Client: The target is a DUF1641 domain-containing protein from Eubacteriales.

Target sequence: MSDEIPVKEIGQLLEDVSEKLPKILNGIMDTLYSAESGRKVGQAVGGFYKELIDSGIPSEDALKMAKDFMFSIKDMANAFGSKTGKSE

Starting binder: SKEAEKRYEAEEEEMRKLAAKQTEAAVAELERRKGAEDPKVKRAAALQRQVGAEFFERSRLTFRAMGLPPAGLLPVHLIFNKLVLSKLLKH

In silico complex, binder last:
């Protein structure tokens, strides 16, 4: 019974992440434009890795997910870091 | 300007298509690990698709409100997809 698909939990995840998204994006923007951006990216990726480990995900899987997270941040940096705004 | 708005909308649509591909990759992983023919897995795949599409639209509106480039939608969608997949794989 409780092993059925966690519809309510996933719905709550949708609500929570969606509502926190502006704050998350502001934090990412601050990280990308900070003189310390390399250090802040490392902190974000490290924190994500630690949360995965604390949730019981095996270290190999957690490392792979953390690498994907780091690439996602780099993709955002490329998308936002167009310094000249070529599309202007 | 009308040209800038059209370009922005075209980028949004391109990101929607790529996000849908990311969702299908997550569904494929779910099916690979849990068995595609299991009715429970079919329902989980449908849920993954549903919340992925809903999150994309909410993210899109947030990006518009904040004036952010649509290309950022893709990594945000990837993170969300992986969170959902992780919860579905636990059961």
């Amino acid at each position: 019974m409780s092993d059925e698909i966690p519809v309510k939990e996933i719905g709550q995840l949708l609500e929570d992440v969606s509502e926190k998204l502006p704050k998350i994006l502001n934090g990412i923007m601050d990280t990308l434009y900070s003189a310390e951006s390399g250090r802040k990216v490392g902190q974000a990726v490290g924190g994500f890795y630690k949360e995965l480990i604390d949730s019981g995900i095996p270290s190999e899987d957690a490392l792979k997910m953390a690498k994907d997270f780091m690439f996602s941040i780099k993709d955002m940096a490329n998308a936002f870091g167009s310094k000249t705004g070529k599309s202007e | 300007s009308k040209e800038a708005e059209k370009r922005y909308e075209a980028e949004e649509e391109e990101m929607r298509k790529l996000a849908a591909k990311q969702t299908e990759a997550a569904v494929a992983e779910l099916e690979r690990r849990k068995g595609a023919e299991d009715p429970k897995v079919k329902r989980a795949a449908a849920l993954q698709r549903q919340v992925g599409a809903e999150f994309f639209e909410r993210s899109r509106l947030t990006f518009r409100a904040m004036g952010l480039p649509p290309a950022g939608l893709l990594p945000v969608h990837l993170i969300f997809n992986k969170l959902v997949l992780s919860k579905l794989l636990k059961h």

Consultant: All structures and binding effects here are computational predictions, not laboratory measurements.

Client: The first candidate edits the binder with L47P, R58L, L83K and K87F. On the target, the old residues touch V7 and I10, L14 and S18, L13, and E9, I10 and L13, respectively. R58 and K87 form salt bridges to target E15 and E9. Is it a better binder?

Consultant: No, it is predicted to be far poorer, with no reliable placement on the target. Proline may disrupt the binder's second helix, and both salt bridges become impossible.

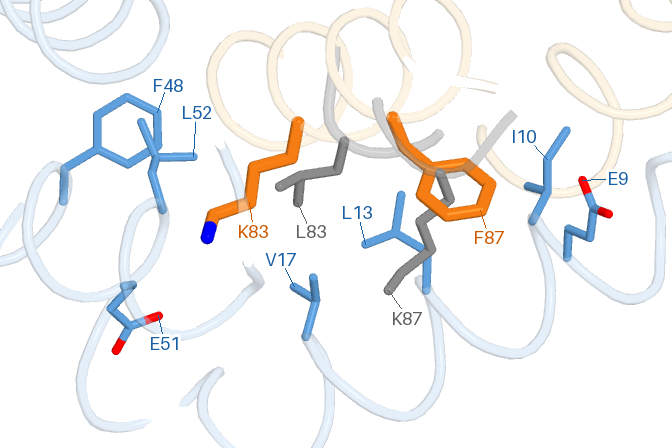
K87F and L83K near target E9, I10 and L13, with old side chains gray, new ones orange and target residues blue. Throughout, dashed lines are the polar contacts of just the one model drawn; the description keeps to bonds found in a majority of the models.

Client: Are K40N, E54L, S59Y and M66T an improvement? K40 hydrogen-bonds to target D3's backbone, E54 touches target L14, S59 grazes target L21, and M66 lies against target P22, L25 and N26.

Consultant: No, the prediction is a large step backward, again without a dependable pose. Tyrosine may crowd the interface and threonine lacks methionine's reach, but no single edit can be blamed.

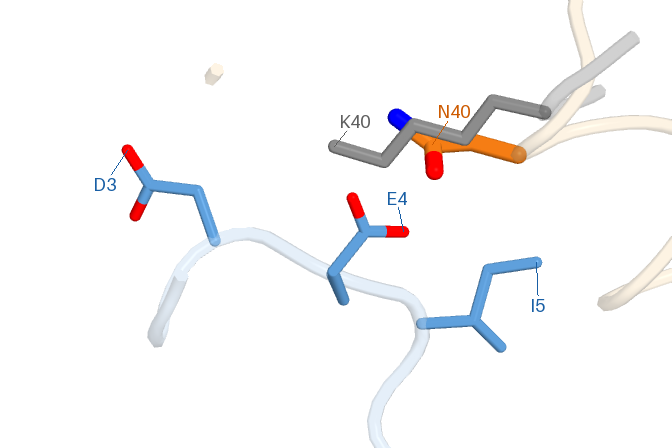
K40N, laid onto the earlier pose, near target D3, E4 and I5.

Client: Imagine only K2E and K82M. K2 has no stable target contact, while K82 forms a salt bridge with target D68. How would affinity compare?

Consultant: Predicted affinity is lower. Binder E2 stays out of contact and M82 just brushes target M65, so the bridge is probably lost with too little packing in return.

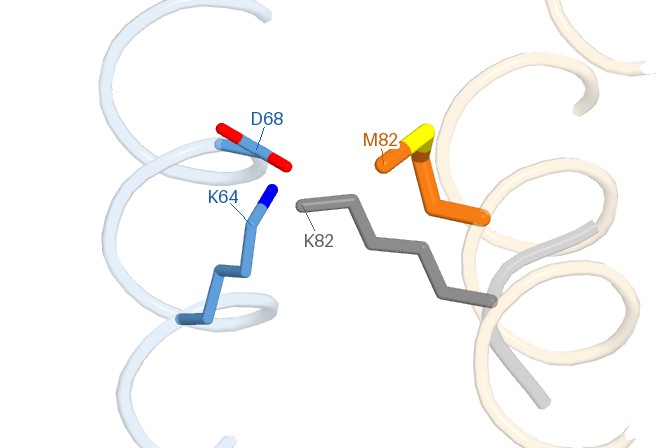
K82M beside target K64 and D68.

Client: Is a candidate with R7K, T62I, K82L and L83K worse? R7 is off the interface, T62 touches target L21 and P22, K82 pairs with target D68, and L83 meets target L13.

Consultant: Yes, it is modelled as worse. The pose shifts: binder I62 keeps its neighbours, L82 meets target F48 and L52, and binder P75 leaves target M76. The new lysine at 83 still touches target L13, where a charge is probably unwelcome.

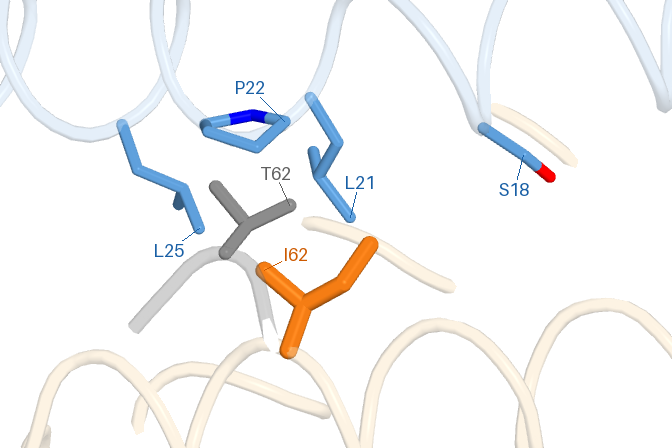
T62I near target S18, L21, P22 and L25.

Client: Do E54M, S59T, L68F and L83W make a better binder? E54, S59 and L83 border target L14, L21 and L13, respectively, and loop residue L68 nestles against target L25, M29 and F80.

Consultant: No, a far poorer one is predicted, with no trustworthy pose. The two aromatic rings may be too bulky for spaces that leucines fill.

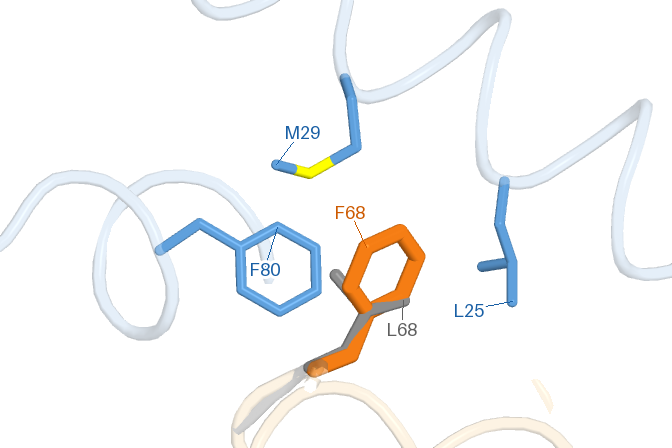
L68F, laid onto the earlier pose, near target L25, M29 and F80.

Client: Are P69K and A71G an improvement? P69, in the binder's loop, touches target F80, and A71 touches target A79.

Consultant: No, they are predicted to be on par, so the working design stays. Binder K69 reaches target A79 while G71 loses contact, suggesting this edge tolerates change.

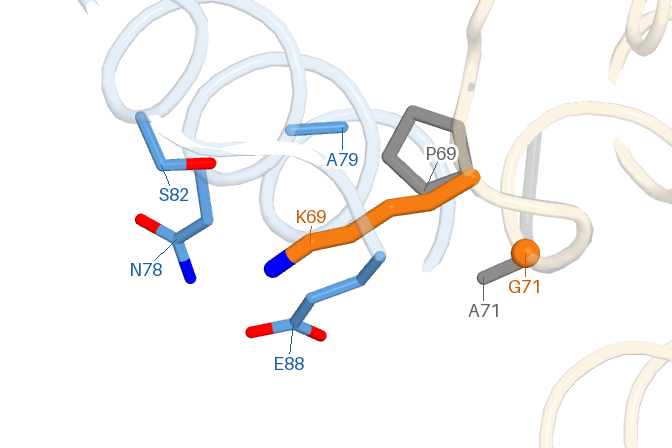
P69K and A71G near target N78, A79 and S82, with the old binder laid onto the new pose.

Client: Suppose the only edits are L78K and H91F. L78 makes no lasting target contact, and H91, at the binder's tip, rests on target P6. What happens to affinity?

Consultant: It is predicted to rise, and this becomes the working design. Binder F91 settles against target I5, while K78 makes no steady contact. A more hydrophobic tip and a more polar surface could both help.

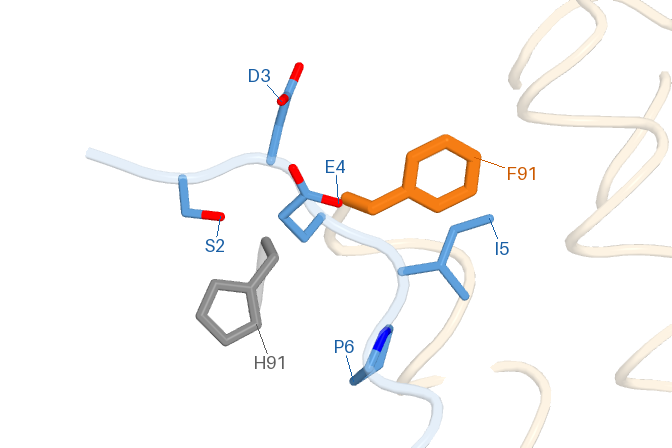
H91F beside target D3, E4, I5 and P6.

Client: Are R58K and K87G worse than that? R58 touches target L14 and S18 and pairs with E15. K87 lies along target E9, I10 and L13, with salt bridges to E9 and now D61.

Consultant: Yes, far worse in the prediction. Binder K58 keeps only target S18, and G87 scarcely reaches target P6 and I10. Packing and salt bridges disappear together, and glycine may also loosen the third helix.

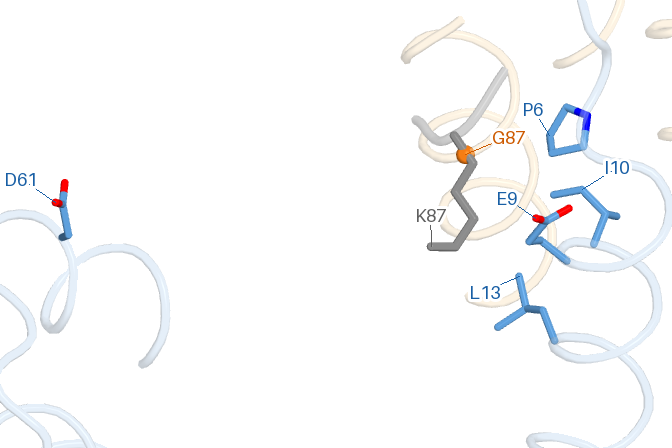
K87G near target P6, E9, I10, L13 and D61.

Client: Do R33L, K40N, G52S and K82L give a better binder? R33 and G52 lack steady target contacts, K40 holds target D3, E4 and I5, and K82 pairs with target D68.

Consultant: Yes, it is predicted to be better, and all four carry forward. Binder L82 packs against target M65, D68 and F69. Binder L33 touches target D61, which gains a salt bridge from binder R32, though binder E29 brings a like charge close. N40 only grazes target I5, and S52 stays clear. The new contacts plausibly outweigh those lost. K82L and K40N also appeared in losing candidates, so the accompanying edits seem to matter.

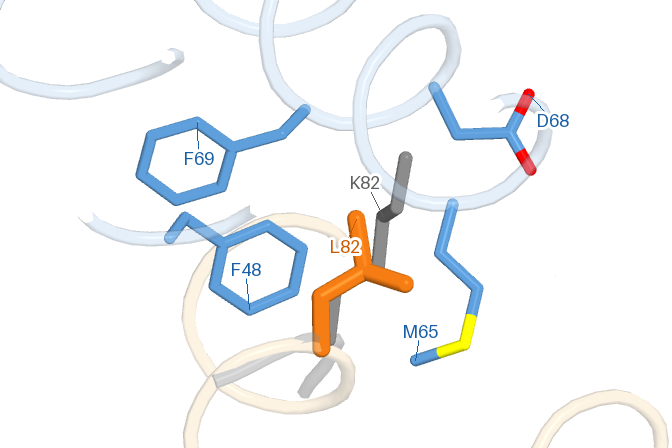
K82L near target F48, M65, D68 and F69, with the old binder laid onto the new pose.

Client: Are N40K, A44S, Q48M and K87I an improvement? N40 and A44 skim target I5, Q48 has no steady partner, and K87 covers target E9, I10 and L13, bridging to E9.

Consultant: Yes, a predicted improvement, and the new working design. Binder I87 covers target P6, E9, I10 and L13, and the restored K40 touches target D3 and I5. S44 and M48 add little contact. Isoleucine supplies packing that glycine could not, which suggests that nonpolar bulk here can replace the salt bridge.

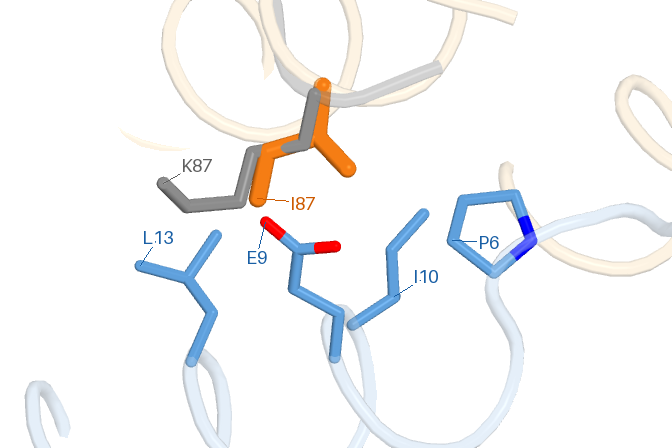
K87I against target P6, E9, I10 and L13.

Client: Imagine L47Y, L68F, K78H and V84W. L47 touches target V7 and I10, L68 target L25, M29 and F80, and V84 target I10, while K78 brushes target S72. How does affinity compare?

Consultant: Expected affinity is much lower, although binder Y47 hydrogen-bonds to target V7's backbone and H78 to target S72. Binder F68 loses target M29, and binder V51, R58 and F80 lose target I10, L14 and L13, respectively. The larger rings may pry the helices apart.

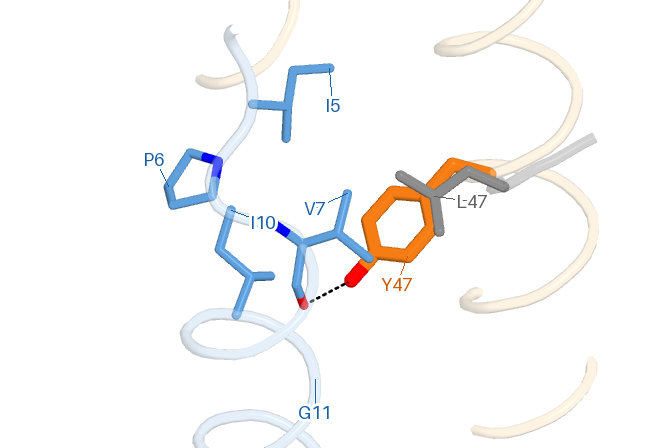
L47Y near target P6, V7, I10 and G11.

Client: Is a candidate with K40R, M66H, I79V and L82Y worse? Their current target partners are, in order, D3 and I5; P22 and L25; F69, S72 and I73; and M65, D68 and F69.

Consultant: Yes, it is computed to be much worse. Binder R40 gains a salt bridge to target D3, and Y82 a hydrogen bond to target D68. But the four positions lose target I5, L25, F69 and I73, and M65, respectively. Polar gains apparently fail to repay lost hydrophobic packing.

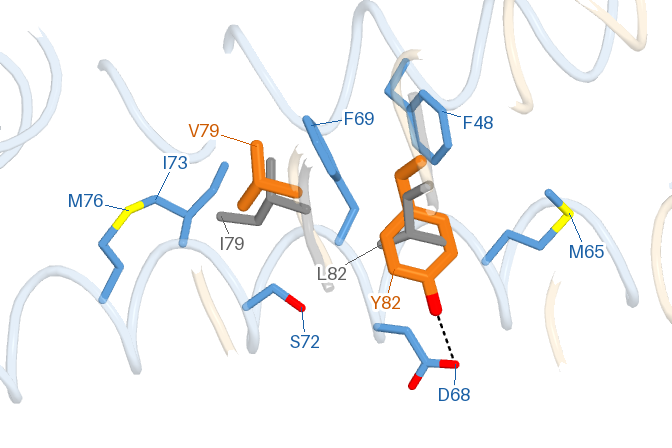
L82Y and I79V near target M65, D68, F69, S72 and I73.

Client: Would R32P, L47F, E54D and P75F bind better? R32 pairs with target D61, L47 touches target V7 and I10, E54 target L14, and P75 target S72, D75 and M76.

Consultant: No, they are predicted to bind far more poorly. Binder F47 adds target I5, D54 keeps target L14, and F75 trades target D75 for F69. Binder P32 and L33 both lose target D61, perhaps because proline distorts the first helix, and binder V76 loses target M76.

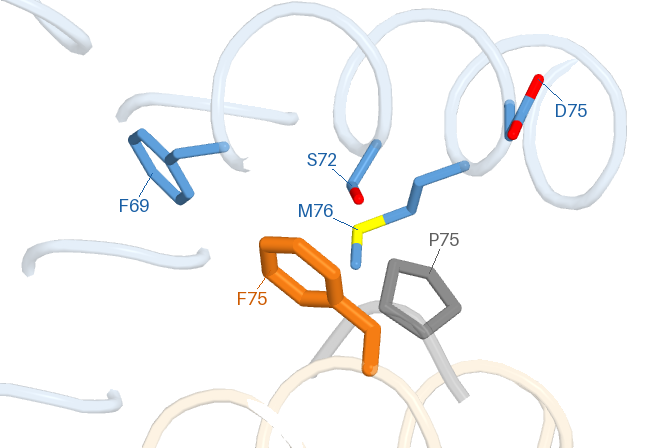
P75F near target F69, S72, D75 and M76.

Client: Are F63Y and L85R an improvement? F63 sits against target L25 and F80, and L85 against target M65.

Consultant: No, the model shows a big step backward. Binder Y63 loses target F80, R85 stays on target M65, and binder I87 loses target L13. Both edits put polar groups against greasy surfaces, a likely cost.

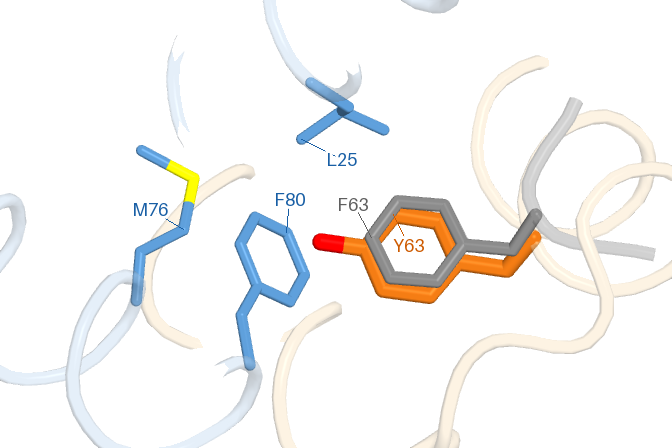
F63Y near target L25, M76 and F80.

Client: Picture P75F, I79F, L83F and L89V. Their target partners are, in order, S72, D75 and M76; F69, S72 and I73; L13 and F48; and I57 and M65. Where does affinity go?

Consultant: Far lower, by prediction. Binder F75 reaches more residues, including target I28, but F79 keeps only target F69, F83 only target L13, and V89 hardly makes contact. Three new rings probably spoil the third helix's close fit.

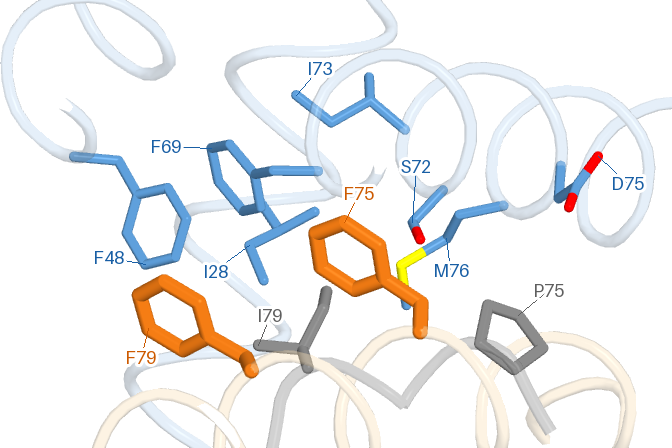
P75F and I79F near target I28, F69, S72, I73 and M76.

Client: Are R7N, L33H, T62V and P75R worse? R7 is off the interface, L33 touches target D61, T62 target L21 and P22, and P75 target S72, D75 and M76.

Consultant: Yes, predicted binding is far worse. Binder N7 stays clear and V62 keeps its partners, but H33 only grazes target D61 and R75 loses target S72. Binder I87 loses target L13, while K78 gains a salt bridge to target D68. These contacts don't clearly explain so large a drop.

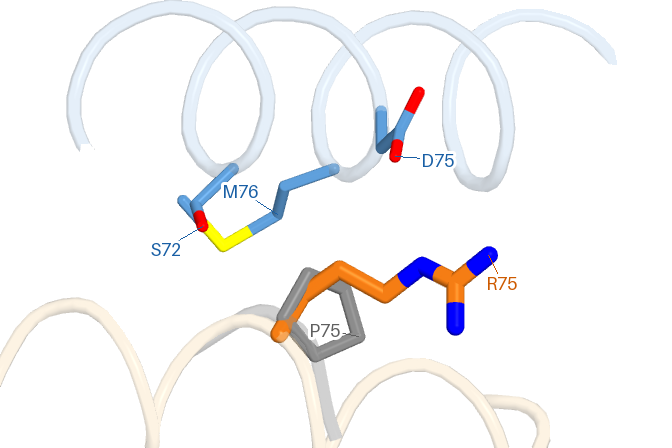
P75R near target S72, D75 and M76.

Client: Which design is best overall?

Consultant: The working design with R33L, A44S, Q48M, G52S, L78K, K82L, K87I and H91F. It is predicted to bind far better than the start, with a confidently modelled interface.

Final binder: SKEAEKRYEAEEEEMRKLAAKQTEAAVAELERLKGAEDPKVKRSAALMRQVSAEFFERSRLTFRAMGLPPAGLLPVHKIFNLLVLSILLKF

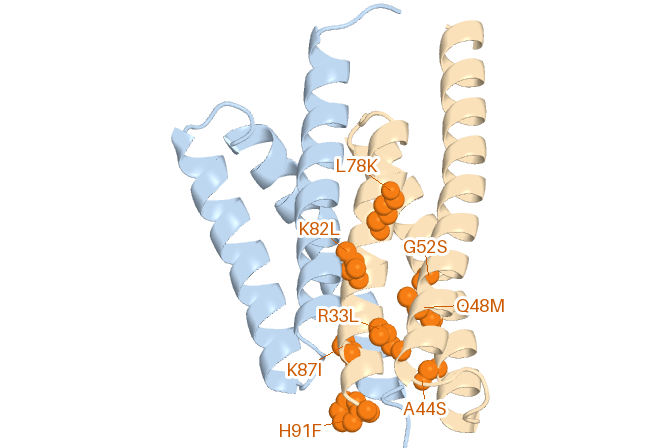
The whole final complex, with the target pale blue, the binder pale orange and side chains that differ from the start as orange spheres.

Client: What does this target want from a binder?

Consultant: The predictions favor close hydrophobic packing from the second and third helices. Binder L47, V51, F55, F80 and V84 cover the target's stretch from V7 to V17, while F63, M66 and L68 cover its L25 region. Compact P75 and aliphatic I79, L82, L83 and L85 meet target F48, M65, F69 and M76. Isoleucine at 87 and phenylalanine at 91 suit the patch around target P6. At the rim, the favored design keeps binder R58 and R32 paired with target E15 and D61.

The predictions disfavor new prolines within helices, glycine at 87, polar replacements at 63, 66, 83 and 85, and aromatic rings at 47, 68, 75, 79 and 83. Every candidate combines edits, so these are patterns rather than isolated effects, but added hydrogen bonds or salt bridges repeatedly fail to make up for lost packing.